Side-chain replacements in a nanobody directed at ApaG

The target was the Co2+/Mg2+ efflux protein ApaG from Bacteroidota, or possibly one domain of it. The modelled site comprised several beta strands and an adjoining loop.

Target sequence: MNTLTTSGVQISVRTDFRSDLSEITKSSYFHNYQVQIQNTNSFPIQLKTRDWYIFDSLNEDRYVRGAGVVGEYPILKPGESFQYTSGCDLRSEIGYMKGFYTFINLLDGNLFEAVVPDFRLEYPAKLN

Starting nanobody (VHH) sequence: EVQLVESGGGVVQPGGSLRLSCAASGFTISNYALYWYRQAAGIERELIASISSRGNPYYVDSVKGRFTISRDNSENTMYLQMNSLRAEDTGLYYCAADNVGFAPSGIDYWGQGTLVTVSS

Folding the sequences together gives this model.
């Protein structure tokens, strides 16, 4: 699990390879990632957008910008956390994701970014 | 064939109301986040409202309190109730769908849009 705090927002990521959702013989490697977001600022914030950069060694790099996360726009008071799970398919046994969330400071209306720690998506057979 | 089809657009006076519908076919909306976007002439599409697969709505400030998004999974349809319409609400309204449990992709499906014109 990788953790990084930027702009007073602590972001932690865990990954899980899903053999049940993968088709290895067709080069389809599906991973879940679980994100926990904690507001360590003294002001309330709201998540507005996500930006993902996905690196897949046998495929083109992918970039995704989207509104919210999993259809949600959490409002986090000081100290509050939000957790969600989503998934990423790779064509390769190895890849990684990096990105950031854009938040609004609900006291002053200013937008700011918080960085997601880079995390690997790795098919477990390489660990033997 | 996967489609999202908007309906309910039209011409209305300022202060009036319209109800937009977005009917999905070729897939079921239950695992999707659903969105309404608006495009005014010469401007890129902008998000105006969304509703999560669990039914949690979100609104941008310019429509908050005037618009209500809802979904009816049994009818495979999303709605936008628009009240207290203003001239600045004029534009082409698109629905969109995003599968929340699969890949970090953006919008999976877009509708073709329904025109809303607010003028006296």
């Amino acid at each position: 699990m990788n953790t990084l705090t930027t702009s007073g927002v602590q972001i932690s990521v865990r990954t899980d390879f899903r053999s049940d959702l993968s088709e290895i013989t067709k080069s389809s490697y599906f991973h879940n990632y679980q994100v926990q977001i904690q507001n360590t600022n003294s002001f309330p914030i709201q998540l507005k957008t996500r930006d993902w950069y996905i690196f897949d060694s046998l495929n083109e790099d992918r970039y995704v910008r989207g509104a919210g996360v999993v259809g949600e726009y959490p409002i986090l008071k000081p100290g509050e956390s939000f957790q969600y799970t989503s998934g990423c398919d790779l064509r390769s046994e190895i890849g990684y994701m990096k990105g950031f969330y854009t938040f609004i400071n609900l006291l002053d209306g200013n937008l700011f970014e918080a960085v997601v720690p880079d995390f690997r998506l790795e098919y477990p057979a390489k660990l033997n | 064939e996967v489609q999202l089809v908007e309906s309910g657009g039209g011409v209305v006076q300022p202060g009036g109301s319209l109800r937009l519908s977005c009917a999905a076919s070729g897939f079921t909306i239950s695992n999707y986040a659903l969105y309404w976007y608006r495009q005014a002439a010469g401007i890129e599409r902008e998000l105006i409202a969304s509703i999560s697969s669990r039914g949690n709505p979100y609104y941008v400030d310019s429509v908050k309190g005037r618009f209500t998004i809802s979904r009816d999974n049994s009818e495979n349809t999303m709605y936008l109730q628009m009240n207290s319409l203003r001239a600045e609400d004029t534009g082409l309204y698109y629905c969109a769908a995003d599968n929340v449990g699969f890949a970090p992709s953006g919008i999976d499906y877009w509708g073709q849009g329904t025109l809303v014109t607010v003028s006296s």

Binding was never measured, and every structure and effect described here came from computational prediction. Residues are numbered sequentially along each chain, not by an antibody scheme, and belong to the nanobody unless assigned to the target. Each mutant was made from, and compared with, the current lead, initially the starting design.

1. V100G, in CDR3, reduced predicted binding. Neither the starting design nor the mutant could be placed reliably on the target, so no contact explained the cost of removing this side chain.

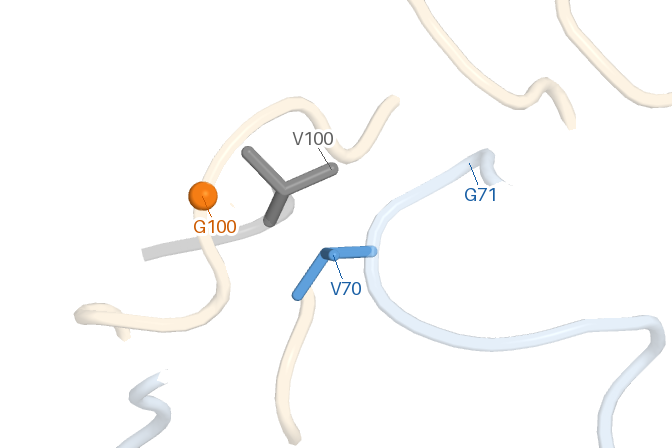
V100G is shown with target V70 and G71, with the old side chain gray, the new one orange and target residues blue, as in all close-ups. In every panel, a dashed line is a polar contact in that particular model; a bond that most other predictions lack is treated as absent in the text.

2. The CDR2 replacements S50G, R54D and Y58R were together predicted to weaken binding. They rearranged the loop's charges and removed an aromatic ring, but the binding mode remained uncertain and the cause could not be traced.

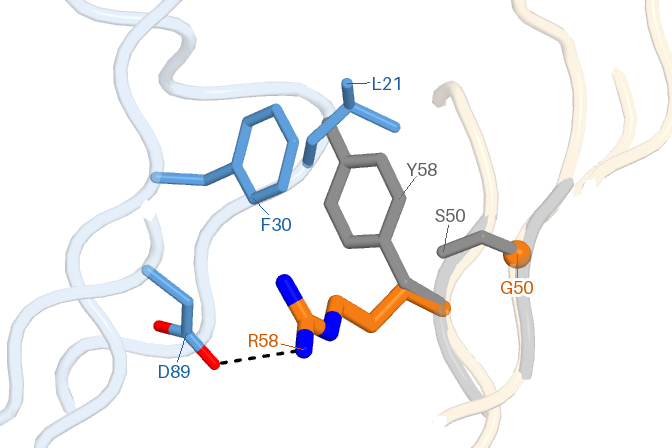
Y58R and S50G are shown with target L21, F30 and D89, with the old binder laid onto the new pose.

3. S105D, in CDR3, improved predicted binding, and this mutant became the current lead. The nanobody now adopted a defined pose, with D105 against target V64. That contact, between a charged and a nonpolar residue, did not readily explain the gain.

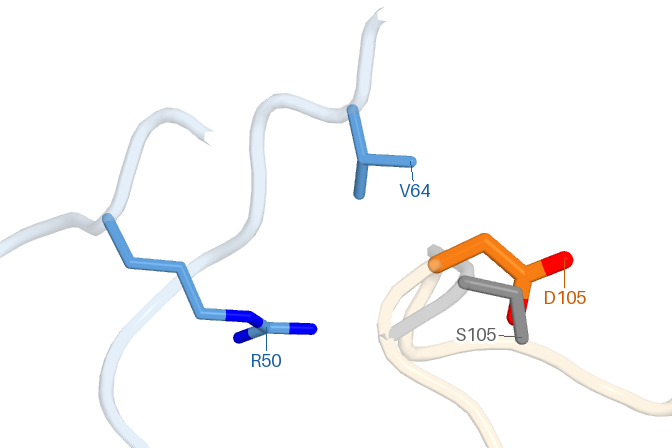
S105D is shown with target R50 and V64.

4. Combining S52N in CDR2 with G101S and F102L in CDR3 greatly reduced predicted binding. In the current lead, S52 lay against target G71 and E72 and hydrogen-bonded to the latter, G101 paired backbones with target G87, and F102 touched target L21. The mutant had no reliable pose, and no single replacement could be blamed.

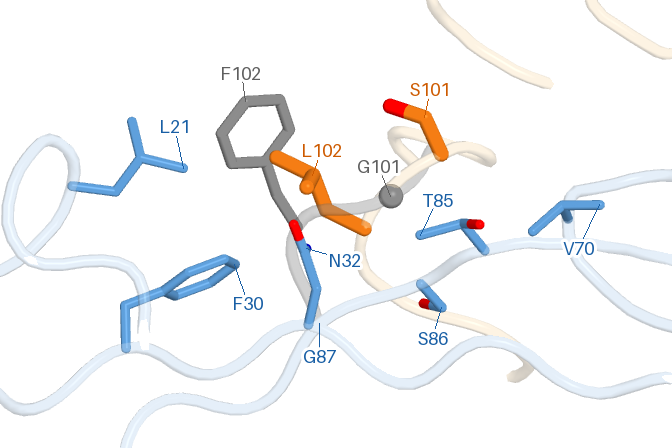
G101S and F102L are laid onto the earlier pose, with target residues including L21, F30 and G87.

5. G101F, P104S and D105R, all in CDR3, were predicted to strengthen binding greatly and were carried forward. F101 kept the backbone hydrogen bond to target G87. P104 had contacted target I54 and C88 and bonded through its backbone to target R50, whereas S104 stayed against C88 and bonded to the target G87 backbone. Position 105 exchanged its contact with target V64 for a salt bridge to target D89. Elsewhere, D98 gained a salt bridge to target R50, and the V100 and A103 backbones gained hydrogen bonds to target S86 and R50, respectively. The loop appeared to have settled into a better fit, though the individual contributions were not separated.

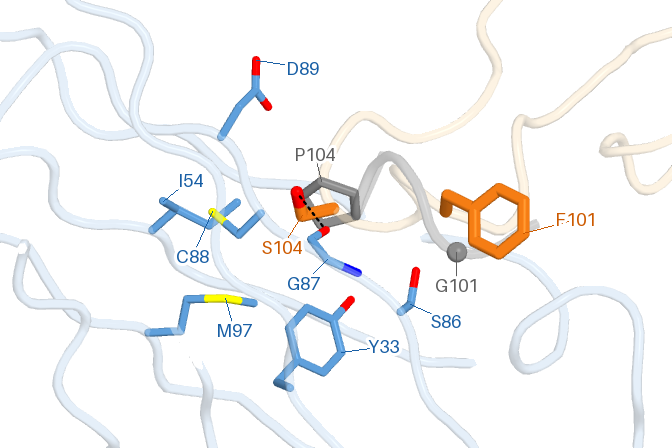
P104S and G101F are shown with target residues including S86, G87, C88 and D89.

6. With S104M, predicted binding was sharply reduced. Methionine reached target Y33, W52, I54, C88 and M97 but lost serine's hydrogen bond to target G87. The added hydrophobic contact did not help, perhaps because the longer side chain crowded the loop.

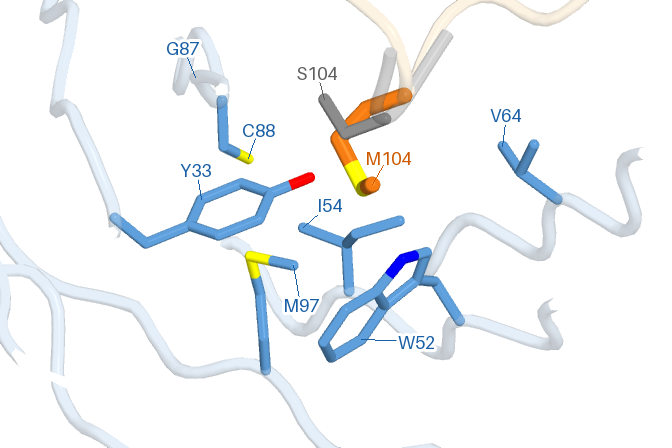
S104M is shown with target residues including Y33, W52, I54 and M97.

7. R54K in CDR2, with F101Y and R105S in CDR3, reduced predicted binding. Y101 preserved the backbone bond to target G87, but the salt bridges from R54 to target E72 and from R105 to target D89 disappeared. K54 only grazed target E72, as S105 did target V64. Lost charge pairing was a plausible cause, although no replacement was isolated.

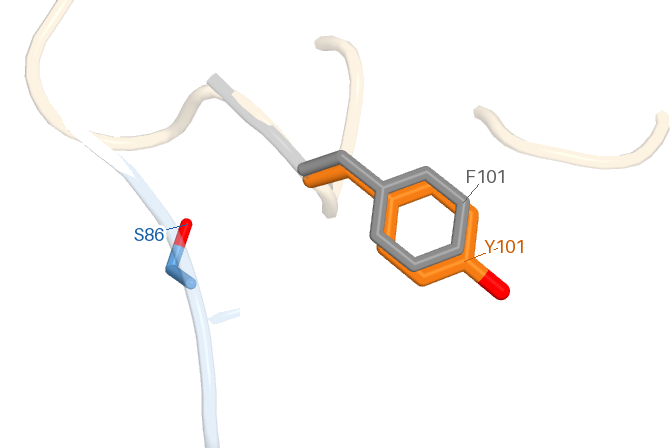
F101Y is shown with target S86.

8. N56V, in CDR2, was predicted to weaken binding. Valine still rested on target E72 but could not supply asparagine's hydrogen bond, and S50 lost contact with target Y73. This suggested that the target glutamate was better matched by a polar donor.

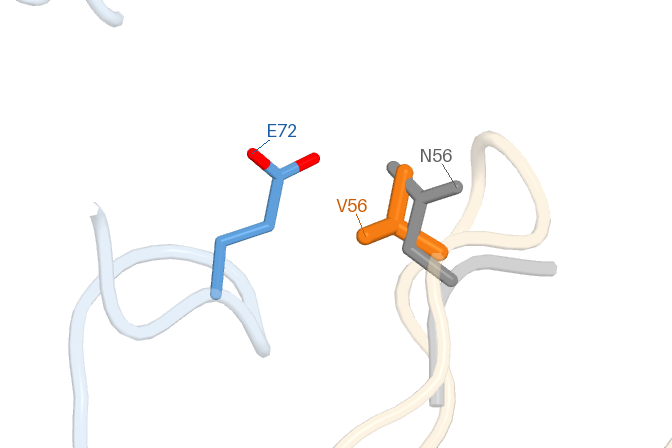
N56V is shown with target E72.

9. F102Q left predicted binding essentially unchanged and was not retained. Phenylalanine had lain against target F30 and D89; glutamine kept only the former, and S50 lost contact with target Y73. An aromatic ring seemed dispensable at this CDR3 position.

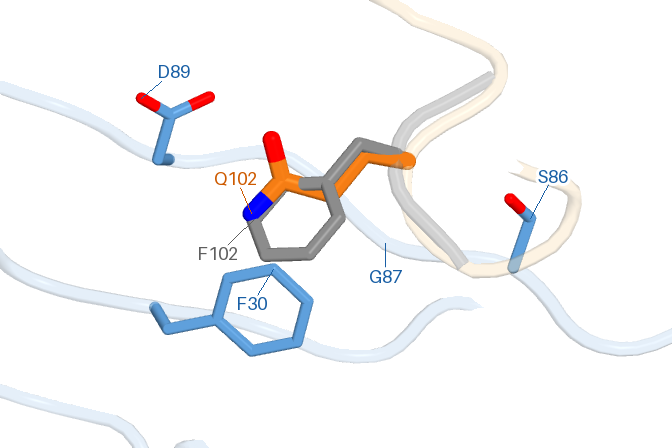
F102Q is shown with target F30, S86, G87 and D89.

10. S104L greatly reduced predicted binding. Serine had fitted against target G87 and C88, whereas the leucine mutant could not be placed reliably. As with methionine, excess bulk was a likely cause.

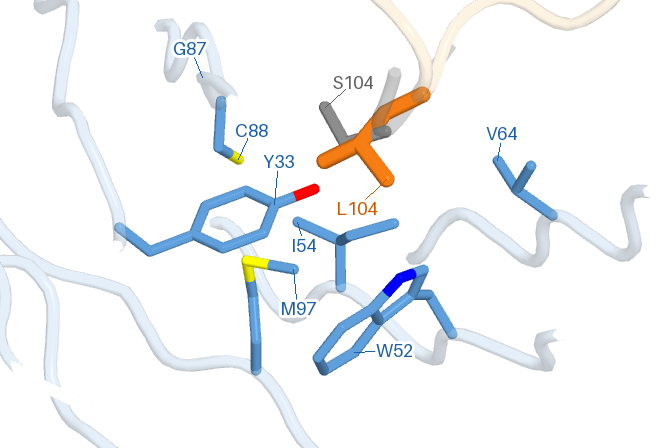
S104L is shown with target residues including W52, I54, G87 and C88.

11. D98W, in CDR3, was predicted to weaken binding severely. It removed the carboxylate paired with target R50 and left no well-defined pose. Either the lost salt bridge or the large indole ring could have been responsible.

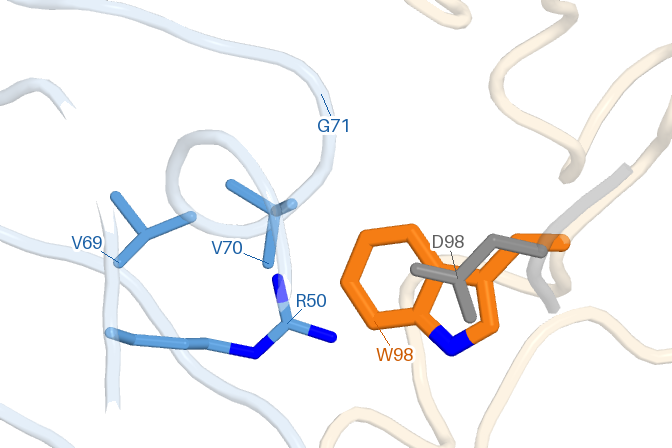
D98W is shown with target R50, V69, V70 and G71.

12. Predicted binding was about the same with S104G, and serine was kept. Glycine gave up the packing against target C88 but hydrogen-bonded through its backbone to target Y33 and G87. Small size therefore appeared to matter more than the serine hydroxyl.

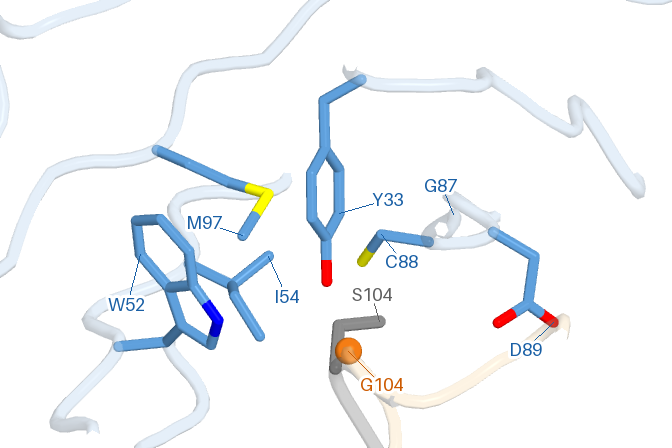
S104G is shown with target residues including Y33, G87 and C88.

13. N99S, in CDR3, reduced predicted binding. Neither residue touched the target consistently, so the interface offered no explanation; an effect on loop shape was possible.

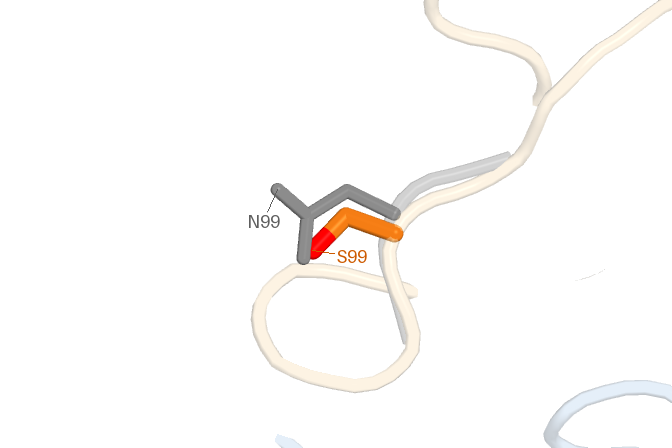
N99S is shown with no target residue near enough to be drawn.

14. A103M improved predicted binding and entered the current lead. The backbone hydrogen bonds to target R50 and S86 persisted, while methionine added packing against target R50, V70 and S86. Its flexible, nonpolar side chain probably covered surface beyond alanine's reach without disturbing CDR3.

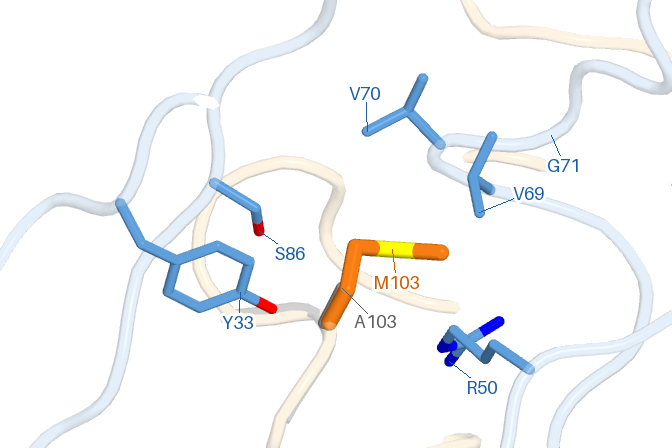
A103M is shown with target residues including R50, V70 and S86.

15. A33P, Y58M and S104Y, one in each CDR, together greatly reduced predicted binding. P33 rested on target G71, which alanine had only brushed, while S52 lost that contact. M58 stayed against target Y73 but lacked tyrosine's hydrogen bond to target K48. Y104 contacted target I54, G87 and C88 and hydrogen-bonded to target D89 instead of G87. The outcome was consistent with a size limit at position 104 but did not isolate it.

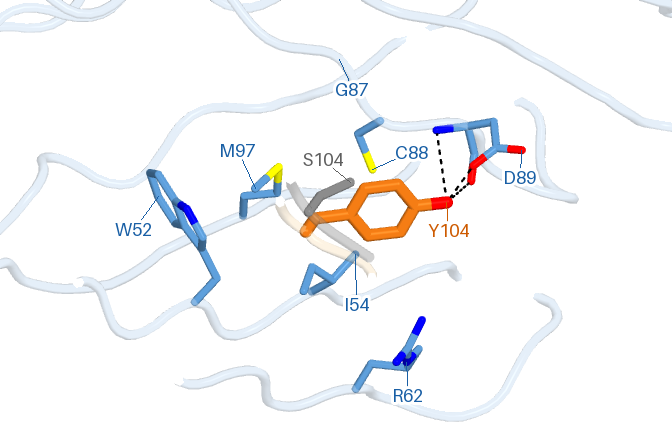
S104Y is shown with target residues including I54, G87, C88 and D89.

16. Y35N in CDR1, with S52R and Y58W in CDR2, was predicted to weaken binding greatly. Y35 had lightly touched target A67, G71 and Y73, while S52 and Y58 had hydrogen-bonded to target E72 and K48, respectively. The mutant's placement was uncertain. Larger CDR2 side chains may have crowded the target loop, but Y35N could also have contributed.

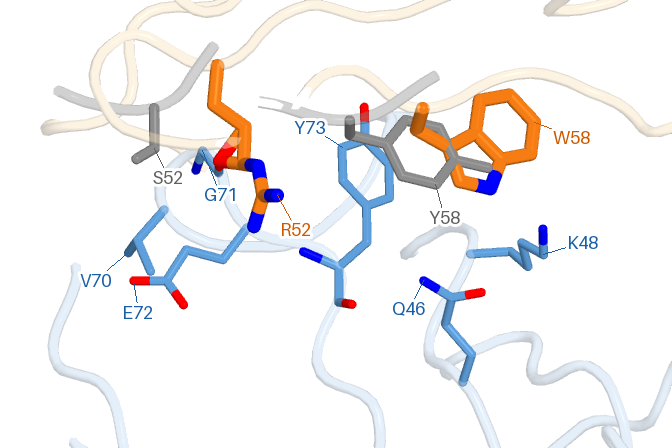
S52R and Y58W are shown with target residues including K48, G71, E72 and Y73.

17. A33V, in CDR1, was predicted to strengthen binding and was carried forward. Valine packed against target V70 and G71, which alanine had scarcely reached. This closer nonpolar fit apparently outweighed the loss of both the R54 salt bridge to target E72 and the V100 contact with target V70.

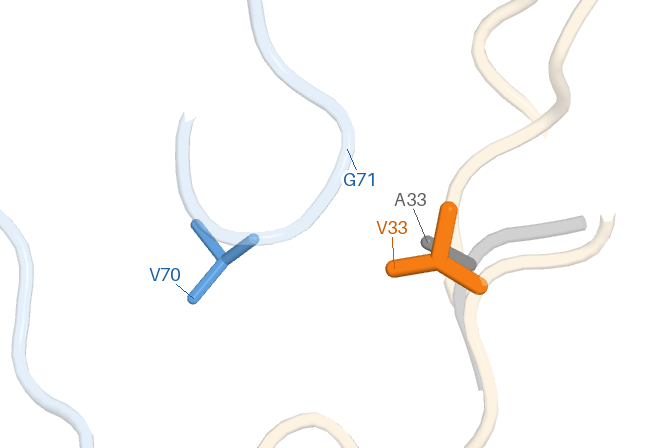
A33V is shown with target V70 and G71.

18. With V33S, F101A and M103K, predicted binding was greatly reduced, and no dependable pose remained. V33 and M103 had both packed against target V70, and F101 had paired backbones with target G87. Polar replacements may have suited that nonpolar patch poorly, although their effects were not separated from the loss of the phenyl ring.

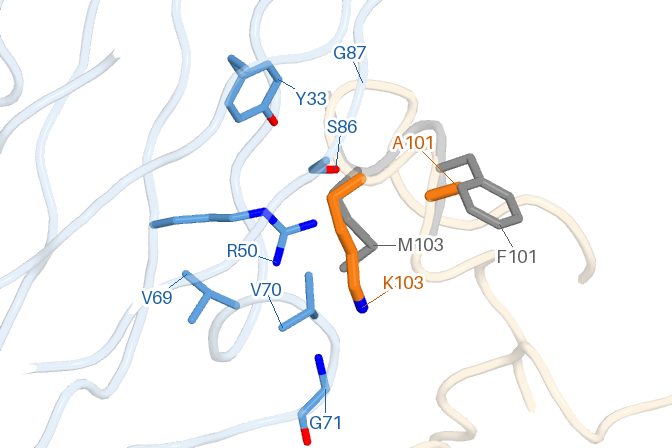
M103K and F101A are shown with target residues including R50, V70, S86 and G87.

Mutant 17 was the best design overall, with a confidently modelled interface and predicted binding greatly improved over the start. It differed from the starting nanobody by A33V, G101F, A103M, P104S and S105R.

Final sequence: EVQLVESGGGVVQPGGSLRLSCAASGFTISNYVLYWYRQAAGIERELIASISSRGNPYYVDSVKGRFTISRDNSENTMYLQMNSLRAEDTGLYYCAADNVFFMSRGIDYWGQGTLVTVSS

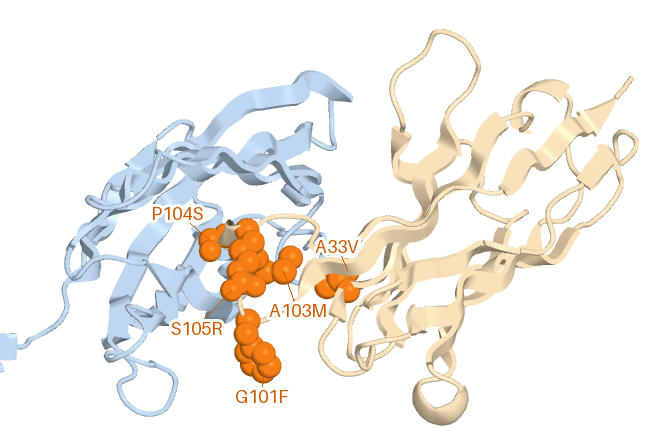
The final complex is shown with the target pale blue, the binder pale orange and side chains that differ from the start as orange spheres.

The predictions favored a CDR3 held along the target strands by backbone hydrogen bonds from positions 100, 101 and 103 to target S86, G87 and R50. An acidic residue at 98 and a basic one at 105 flanked this segment, pairing with target R50 and D89. Nonpolar side chains were favored around target V70, where valine at 33 and methionine at 103 each outperformed alanine. Position 104 was best kept small, as serine or glycine, while 102 tolerated glutamine. In CDR2, the favored arrangement placed a small S52 against target G71 and offered hydrogen bonds from S50, N56 and Y58 to target Y73, E72 and K48, respectively. The predictions argued against bulk at 104, even when it added contacts, and against replacing D98 with tryptophan, N56 with valine or N99 with serine.